A minibinder against a papain-family peptidase domain

Target sequence: MEQAFAYIKDNGGIDTEECYPYRAEVLQRAVGTIGPISVSIDASLASFRHYSHGVYDDPKCSPIKENHGVLAVGYGSSNGSDYWLVKNSWGTEWGMEGYIMMSRNKHNHCGIATAAVYPVV

Starting binder, 90 residues: RLKFILIINGEKVLEIYELEDGSLDFKLVNPDAYEITDKEVSEDGNTYSVDVRFIDEETGETITIYLELKKENGRWLVIMASEREPLSLQ

Computed backbone of the complex, before any changes:
Amino acid sequence: MEQAFAYIKDNGGIDTEECYPYRAEVLQRAVGTIGPISVSIDASLASFRHYSHGVYDDPKCSPIKENHGVLAVGYGSSNGSDYWLVKNSWGTEWGMEGYIMMSRNKHNHCGIATAAVYPVV
Amino acid sequence: RLKFILIINGEKVLEIYELEDGSLDFKLVNPDAYEITDKEVSEDGNTYSVDVRFIDEETGETITIYLELKKENGRWLVIMASEREPLSLQ
């Protein structure tokens, strides 16, 4: 399967899990149907600042600290690891030309699914 | 006219309306659980800064979500506000 910046439709069967899967489902549907969604994350770790490639997954990243605003622009999977495609604001020399793949469906990694602002169309 | 919705933990929390005069109005869906603790409007009316506070059920900690809305070329743009000094690459 090619990596894609966004999937338009997804029918996951994970709605019986704890609170985290429900929050991520709402965000995933919004990204797939509306487009880029403004979210907040914990970007305070050195591992985030020095990110260069791959799916970012640092167990120290907080699911409740909200200190950096970014755009969730897509989602997908790479080698069995689910991710959010995120556009950061630190220029094109950071990360993957200004983007980062952040772990998805893993305990609300970095708090990405906690709070989002959605446009009404 | 409803323009934006803030969702926290999968729940609709704040509705943001544009009024006929072009200003924004903010309505909490559940004021017993969420609070607008600060709202500032720029002198020209083109920037709103809004804080929404709640208590995280798992940790008992008070969390504040910061929003900034800015009008550009006749339309409102919204971002989740970062800290006053944004995190940057060192």
């Amino acid at each position: 399967m090619e990596q894609a910046f966004a999937y338009i439709k997804d029918n996951g069967g994970i709605d019986t899990e704890e609170c985290y899967p429900y929050r991520a489902e709402v965000l995933q549907r919004a990204v797939g149907t509306i487009g880029p969604i403004s979210v907040s994350i914990d970007a305070s770790l050195a591992s985030f600042r020095h990110y260069s490639h791959g799916v970012y997954d640092d167990p120290k990243c907080s699911p409740i600290k909200e200190n950096h605003g970014v755009l969730a622009v897509g989602y997908g999977s790479s080698n069995g690891s689910d991710y959010w495609l995120v556009k950061n604001s630190w220029g094109t020399e950071w990360g993957m030309e200004g983007y980062i793949m952040m772990s998805r469906n893993k305990h609300n990694h970095c708090g990405i699914a906690t709070a989002a602002v959605y446009p009404v169309v | 006219r409803l323009k934006f919705i803030l969702i926290i933990n999968g729940e609709k929390v704040l509705e943001i309306y544009e009024l006929e005069d072009g200003s924004l109005d903010f309505k909490l869906v559940n004021p017993d659980a969420y609070e607008i603790t600060d709202k500032e409007v720029s002198e020209d009316g083109n920037t709103y800064s809004v804080d929404v506070r709640f208590i995280d059920e798992e940790t008992g900690e008070t969390i504040t979500i910061y929003l900034e809305l800015k009008k550009e070329n006749g339309r409102w743009l919204v971002i989740m506000a970062s800290e006053r000094e944004p995190l940057s690459l060192q």

The target was a chordate peptidase C1A papain C-terminal domain-containing protein. The site centred on its strand A115 to P119, with the strand S38 to S40, the stretch I64 to G69 and helical residues such as R23 nearby. At the start, the binder's first strand paired with the target through backbone hydrogen bonds: binder K3, I5, I7 and N9 bonded to target V120, Y118, A116 and T114, respectively. Binder M80 lay against target V39, S40, A115 and V117.

Every structure and binding outcome here was computed, and none was measured. All mutations were in the binder, each pair made on the running best, initially the starting design.

For predicted binding to the target, I8K with T59E was very harmful. Binder I8 had grazed target T114 and A115, and binder T59 had grazed target I64. The variant had no reliable pose. Placing charges beside these largely nonpolar residues may have been costly, though such faint contacts explained little.

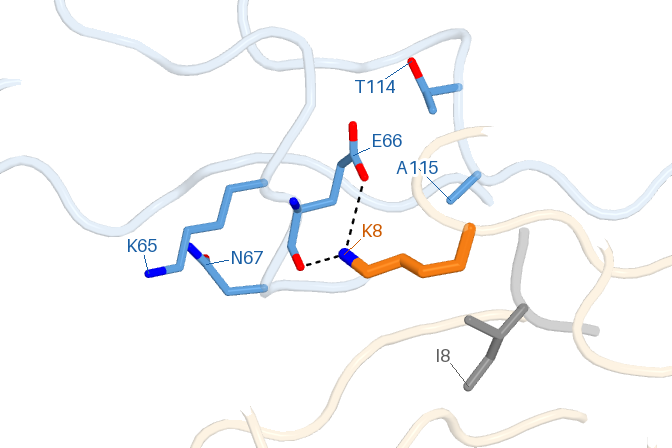
I8K near target T114 and A115, with the old side chain gray, the new one orange and target residues blue. Throughout, dashed lines are the polar contacts of just the one model drawn; only those that persist from model to model count as bonds in the text.

With mutations L2M and D56Y, predicted binding weakened greatly relative to the running best. Binder L2 had rested on target V120, while D56, in the fifth strand, only brushed target I64. The variant could not be placed with confidence, and the old contacts did not reveal why.

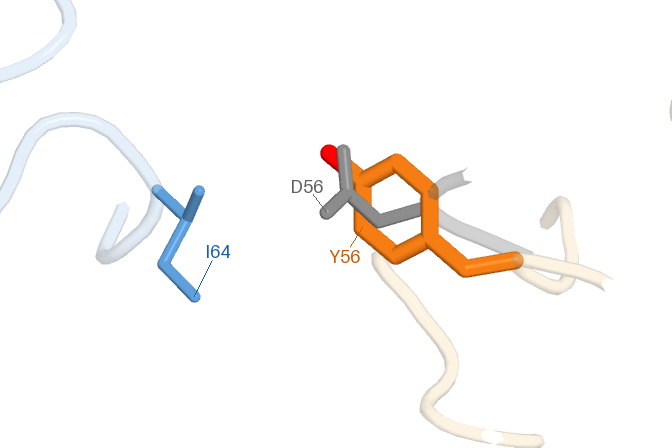
D56Y beside target I64, with the variant laid onto the earlier pose.

Variant I7F/L89D showed a large loss in predicted affinity. Binder I7 had packed against target Y118 from the paired strand, and L89, in the tail, against target W90 and W94. No dependable pose remained. A rigid ring might have fitted poorly at position 7, and aspartate was a poor chemical substitute for leucine against tryptophans.

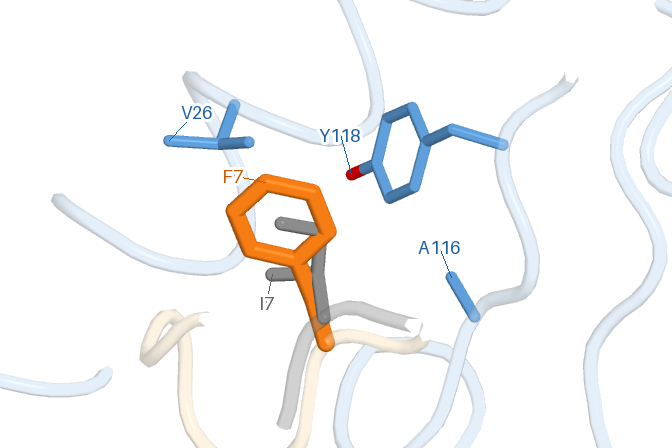
I7F among target V26, A116 and Y118.

For modelled binding, L2F with I5L was strongly detrimental. Both original side chains had touched target V120, and the variant's placement was uncertain. Since both replacements were hydrophobic, shape may have mattered. Leucine also favors strands less than isoleucine, a possible handicap where binder residue 5 paired with target Y118.

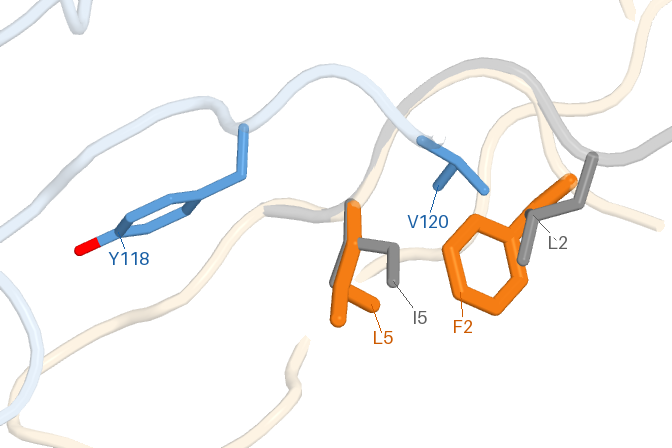
I5L and L2F near target Y118 and V120, with the variant laid onto the earlier pose.

With mutations E57I and E85I, predicted binding improved greatly, and this variant became the running best. Neither loop glutamate had made lasting contact with the target. Binder I57 now packed against target C19 and Y20 and formed a backbone hydrogen bond to Y20, while I85 still had no stable contact.

Around it, binder N9 gained packing on target Y20, E58 on target C19 and I63 on target I64. Binder F4 lost target V117, and L87 lost target A43 and N67. A nonpolar side chain against cysteine and an aromatic ring plausibly anchored the loop, making E57I the likelier contributor, although it was not tested alone. Both mutations were carried forward.

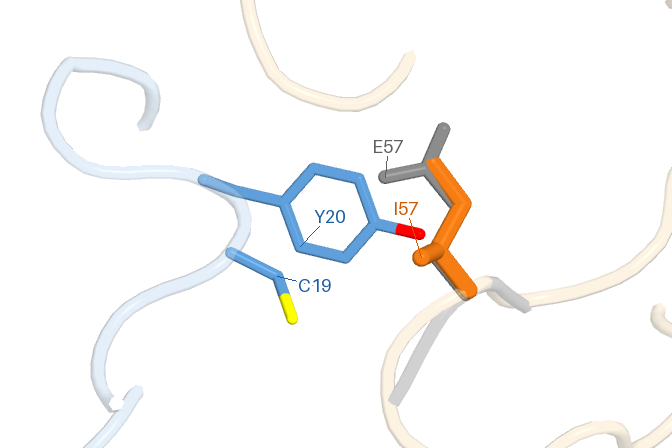
E57I against target C19 and Y20, with the old binder laid onto the new pose.

Variant E15M/I57Q suffered a large drop in predicted affinity and had no trustworthy pose. Binder E15, in the second strand, had lacked any persistent target contact, whereas I57 had held target C19 and Y20. Polar glutamine, like the original glutamate, probably suited that patch less than isoleucine, though E15M could have contributed.

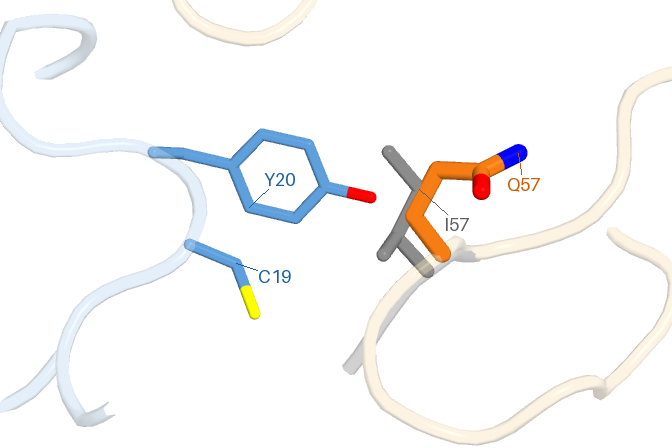
I57Q by target C19 and Y20, with the variant laid onto the earlier pose.

For predicted binding, F4I with E61A was very damaging. Binder F4 had lain on target P119, and E61, in the sixth strand, on target I64. The model found no convincing arrangement. Aromatic rings pack well on proline, and glutamate's carbon chain reaches farther than alanine, so either mutation could have removed useful packing.

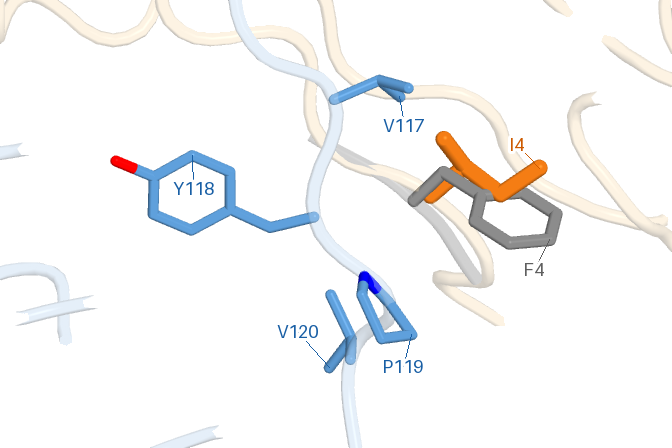
F4I near target V117 to V120, with the variant laid onto the earlier pose.

With mutations I5V and I7F, computed binding fell far below the running best. Both positions kept their backbone hydrogen bonds, and binder F7 still packed on target Y118. However, the shorter V5 no longer reached target V120, and binder E83 lost target N67. Intact strand pairing was apparently insufficient without well-fitting side chains.

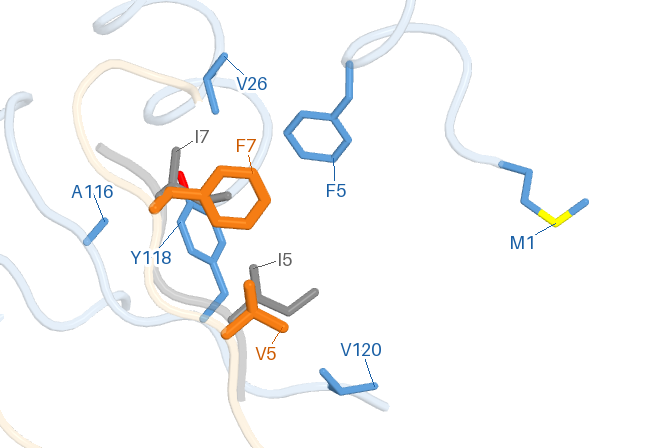
I7F and I5V near target V26, A116, Y118 and V120.

Variant L6M/E58D gave a large loss in expected affinity. Binder M6 packed on target V117, which L6 had only skimmed, and binder F4 and I8 gained packing on target V117 and A115, respectively. But residue 58 moved from target C19 to T16, and binder N9 and I57 both lost their packing on target Y20. Shortening the acid may have unsettled this loop, outweighing the additions along the strand.

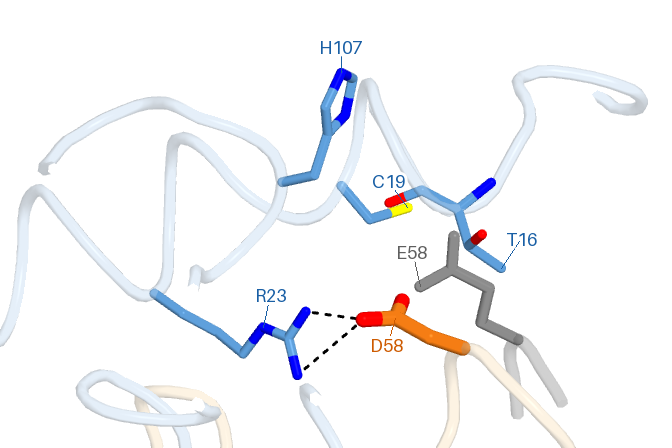
E58D among target T16, C19 and R23.

For modelled binding, I65V with L67F was harmful. In the binder's sixth strand, V65 kept target A115 but lost E66, and F67 stayed on target V117. Binder F4 and V78 picked up target V117 and S38, respectively, but binder M80 lost its backbone hydrogen bond to target S38 and its packing on target A116. The larger ring may have nudged the neighbouring strand.

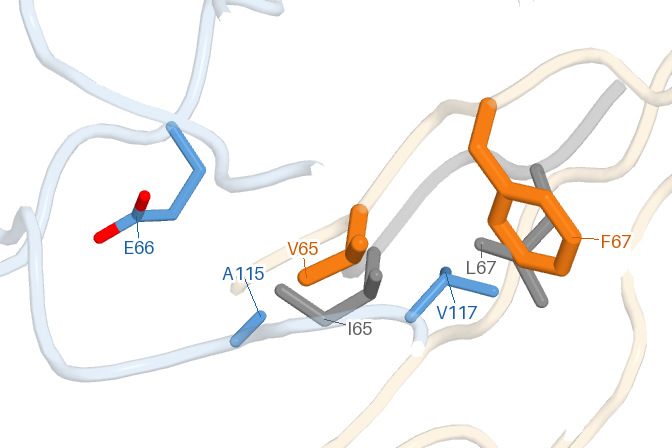
I65V and L67F by target E66, A115 and V117.

With mutations T59I and E83A, predicted binding weakened sharply relative to the running best. These binder loop residues had packed on target I64 and N67, respectively, and no firm pose was found afterwards. Alanine may have been too short to reach N67. Isoleucine looked chemically compatible with I64, but its own effect could not be separated.

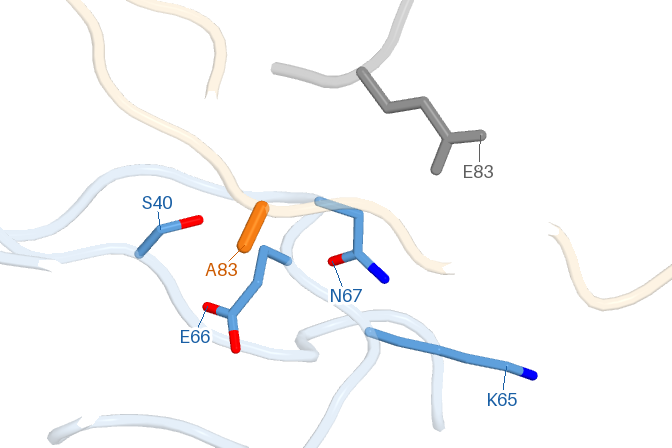
E83A near target E66 and N67, with the variant laid onto the earlier pose.

Variant I5V/L67F showed a loss in predicted affinity. Binder V5 kept its backbone bond to target Y118 and packed there instead of on V120, while F67 remained on target V117. Binder M80 again lost its hydrogen bond to target S38 and its packing on A116, pointing to the shared L67F. Binder E83 also lost target N67. The decline was milder than with I5V/I7F, suggesting that phenylalanine at position 7 had been costly.

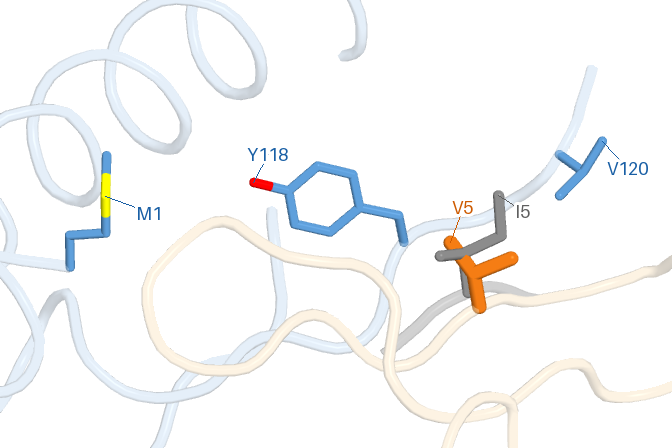
I5V near target M1, Y118 and V120.

For predicted binding, I7D with E58D was severely harmful, leaving no credible pose. Aspartate at binder position 7 put a charge, and a poor strand former, where isoleucine had covered target Y118. The second mutation shortened the side chain that had rested on target C19. Either could have accounted for the decline.

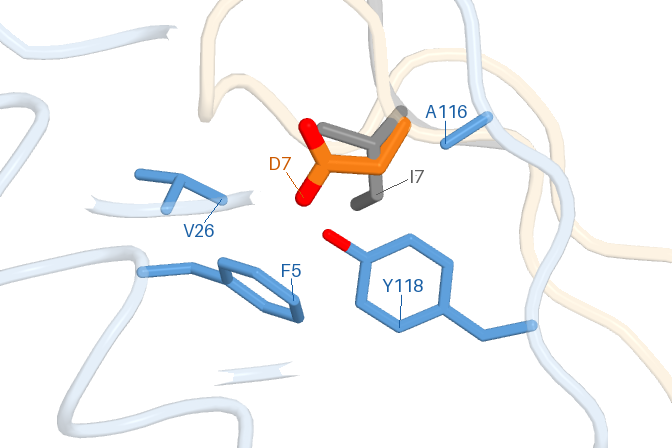
I7D among target V26, A116 and Y118, with the variant laid onto the earlier pose.

With mutations G10D and E58H, modelled binding dropped far below the running best. Binder D10 packed on target Y22 and R23, where glycine had made only glancing contact with R23 and V26. Binder H58 left target C19 and scarcely reached T16. Binder N9 and I57 lost their packing on target Y20, and E61 lost target I64. An acid beside arginine apparently could not offset these losses, and replacing glycine may itself have strained the loop.

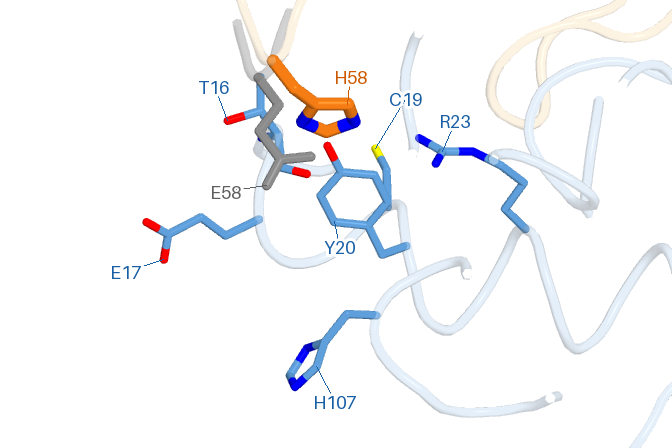
E58H near target T16, C19, Y20 and R23.

Variant E15I/E58Y incurred a large loss in computed affinity. Binder position 15 remained without a steady partner, while Y58 packed on target R23 instead of C19. The pose shifted, binder N9 and I57 lost packing on target Y20, and binder M80 lost its bond to target S38. Aspartate, histidine and tyrosine had now each accompanied the loss of Y20 packing, suggesting that glutamate's length and flexibility helped seat the loop.

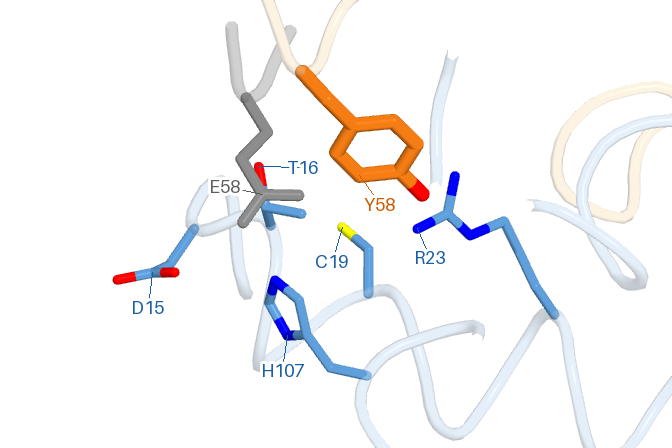
E58Y near target T16, C19 and R23.

For expected binding, K3L with I7E was very detrimental, and the pose became unreliable. Binder K3 had bonded to target V120 through its backbone, which leucine could in principle also do. The likelier problem was again an acid replacing the hydrophobic side chain against target Y118.

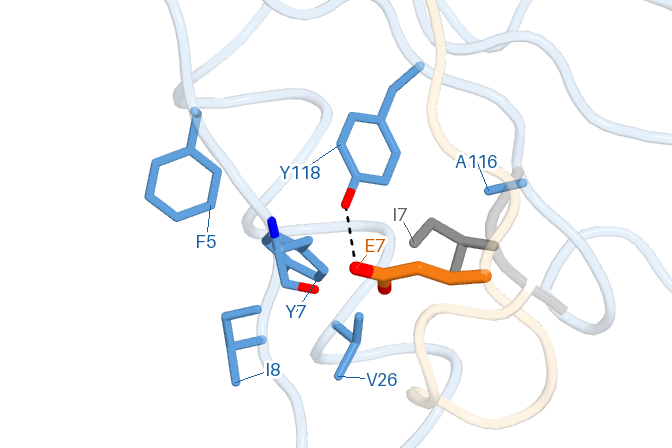
I7E among target V26, A116 and Y118, with the variant laid onto the earlier pose.

With mutations L2P and I7L, predicted binding improved, and both were carried forward in the new running best. Binder L7 preserved the backbone bond to target A116 and the packing on target Y118, and neighbouring L6 gained packing on target V117. Binder P2 only grazed target V120, so close packing from that position seemed dispensable. Leucine may have refined the fit while keeping isoleucine's size and nonpolar character, but the credit could not be divided between the mutations.

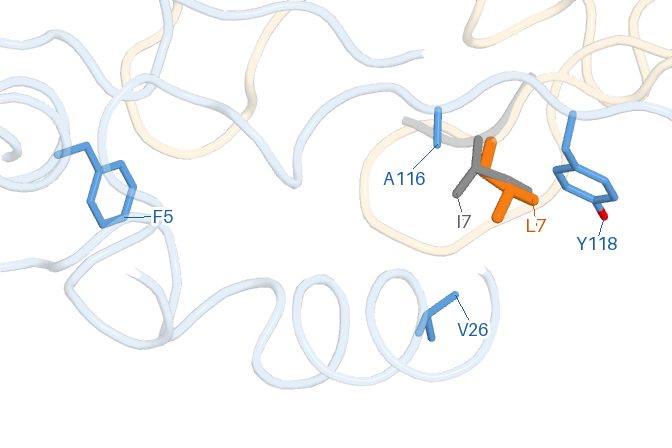
I7L among target V26, A116 and Y118.

Variant L6I/L67K brought a large loss in predicted affinity. Both binder positions still packed on target V117, and K67 added hydrogen bonds to target S38 and S40. However, the pose shifted. Binder M80 gained target V70 but lost its bond to S38 and its packing on S38 and V39. Lysine may have reached the serines at the expense of the methionine's fit.

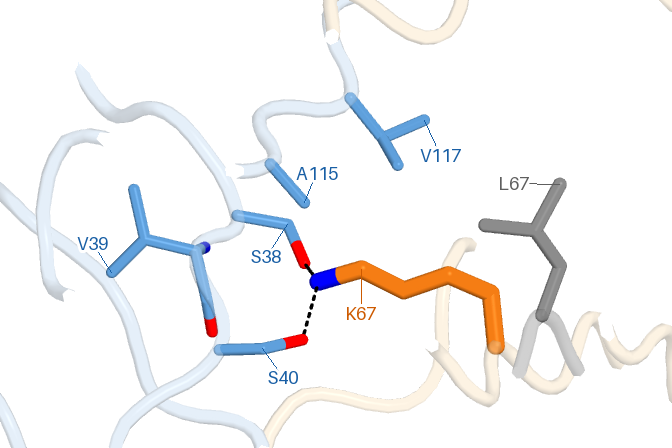
L67K near target S38, S40 and V117.

For predicted binding, E58D with S82V was very harmful, and no pose could be trusted. Binder E58 had packed on target C19, while loop residue S82 had lightly touched target N67, H68 and G69. Valine may have crowded that spot, but every earlier replacement of E58 had also accompanied a steep decline.

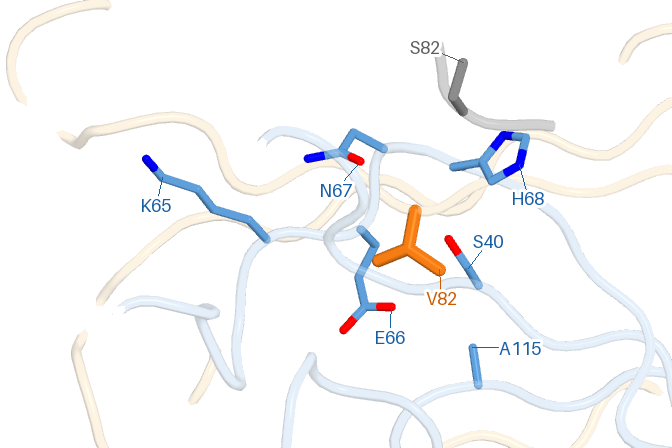
S82V near target N67 and H68, with the variant laid onto the earlier pose.

The best design overall carried L2P, I7L, E57I and E85I. Its predicted binding was far better than the start's, with a confidently modelled interface.

Final binder: RPKFILLINGEKVLEIYELEDGSLDFKLVNPDAYEITDKEVSEDGNTYSVDVRFIDIETGETITIYLELKKENGRWLVIMASERIPLSLQ

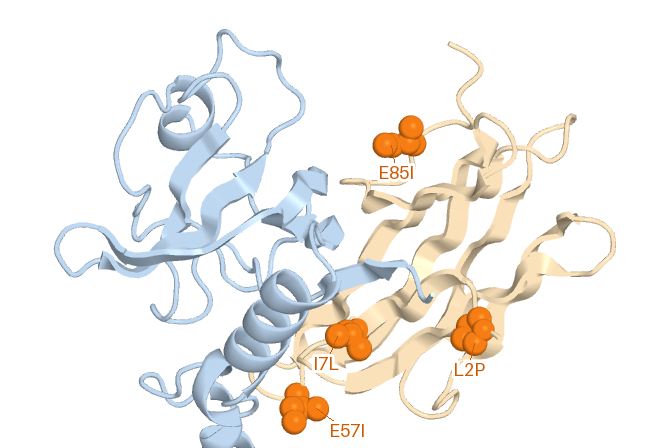
The final complex, with the target pale blue, the binder pale orange and side chains that differ from the start as orange spheres.

Although mutations were only ever tested in pairs, the predictions favored a consistent arrangement. Binder positions 3, 5, 7 and 9 paired through their backbones with target V120, Y118, A116 and T114. Along that strand, the favored side chains were aromatic F4 on target P119, I5 reaching target V120, L6 on target V117 and a medium aliphatic residue at 7 on target Y118. Variants with phenylalanine or an acid at 7 fared poorly.

At the target's helical patch, the predictions favored nonpolar I57 against target Y20, glutamate at 58 against target C19, and N9 touching target Y20 and hydrogen bonding to R23. Across the centre, they favored I65 on target E66 and A115, L67 on target V117, and M80 spanning the two target strands with its backbone bond to S38 intact. They disfavored variants with a polar residue at 57, a shorter or ring-bearing residue at 58, or a bulky or charged residue at 67, even when new contacts appeared elsewhere.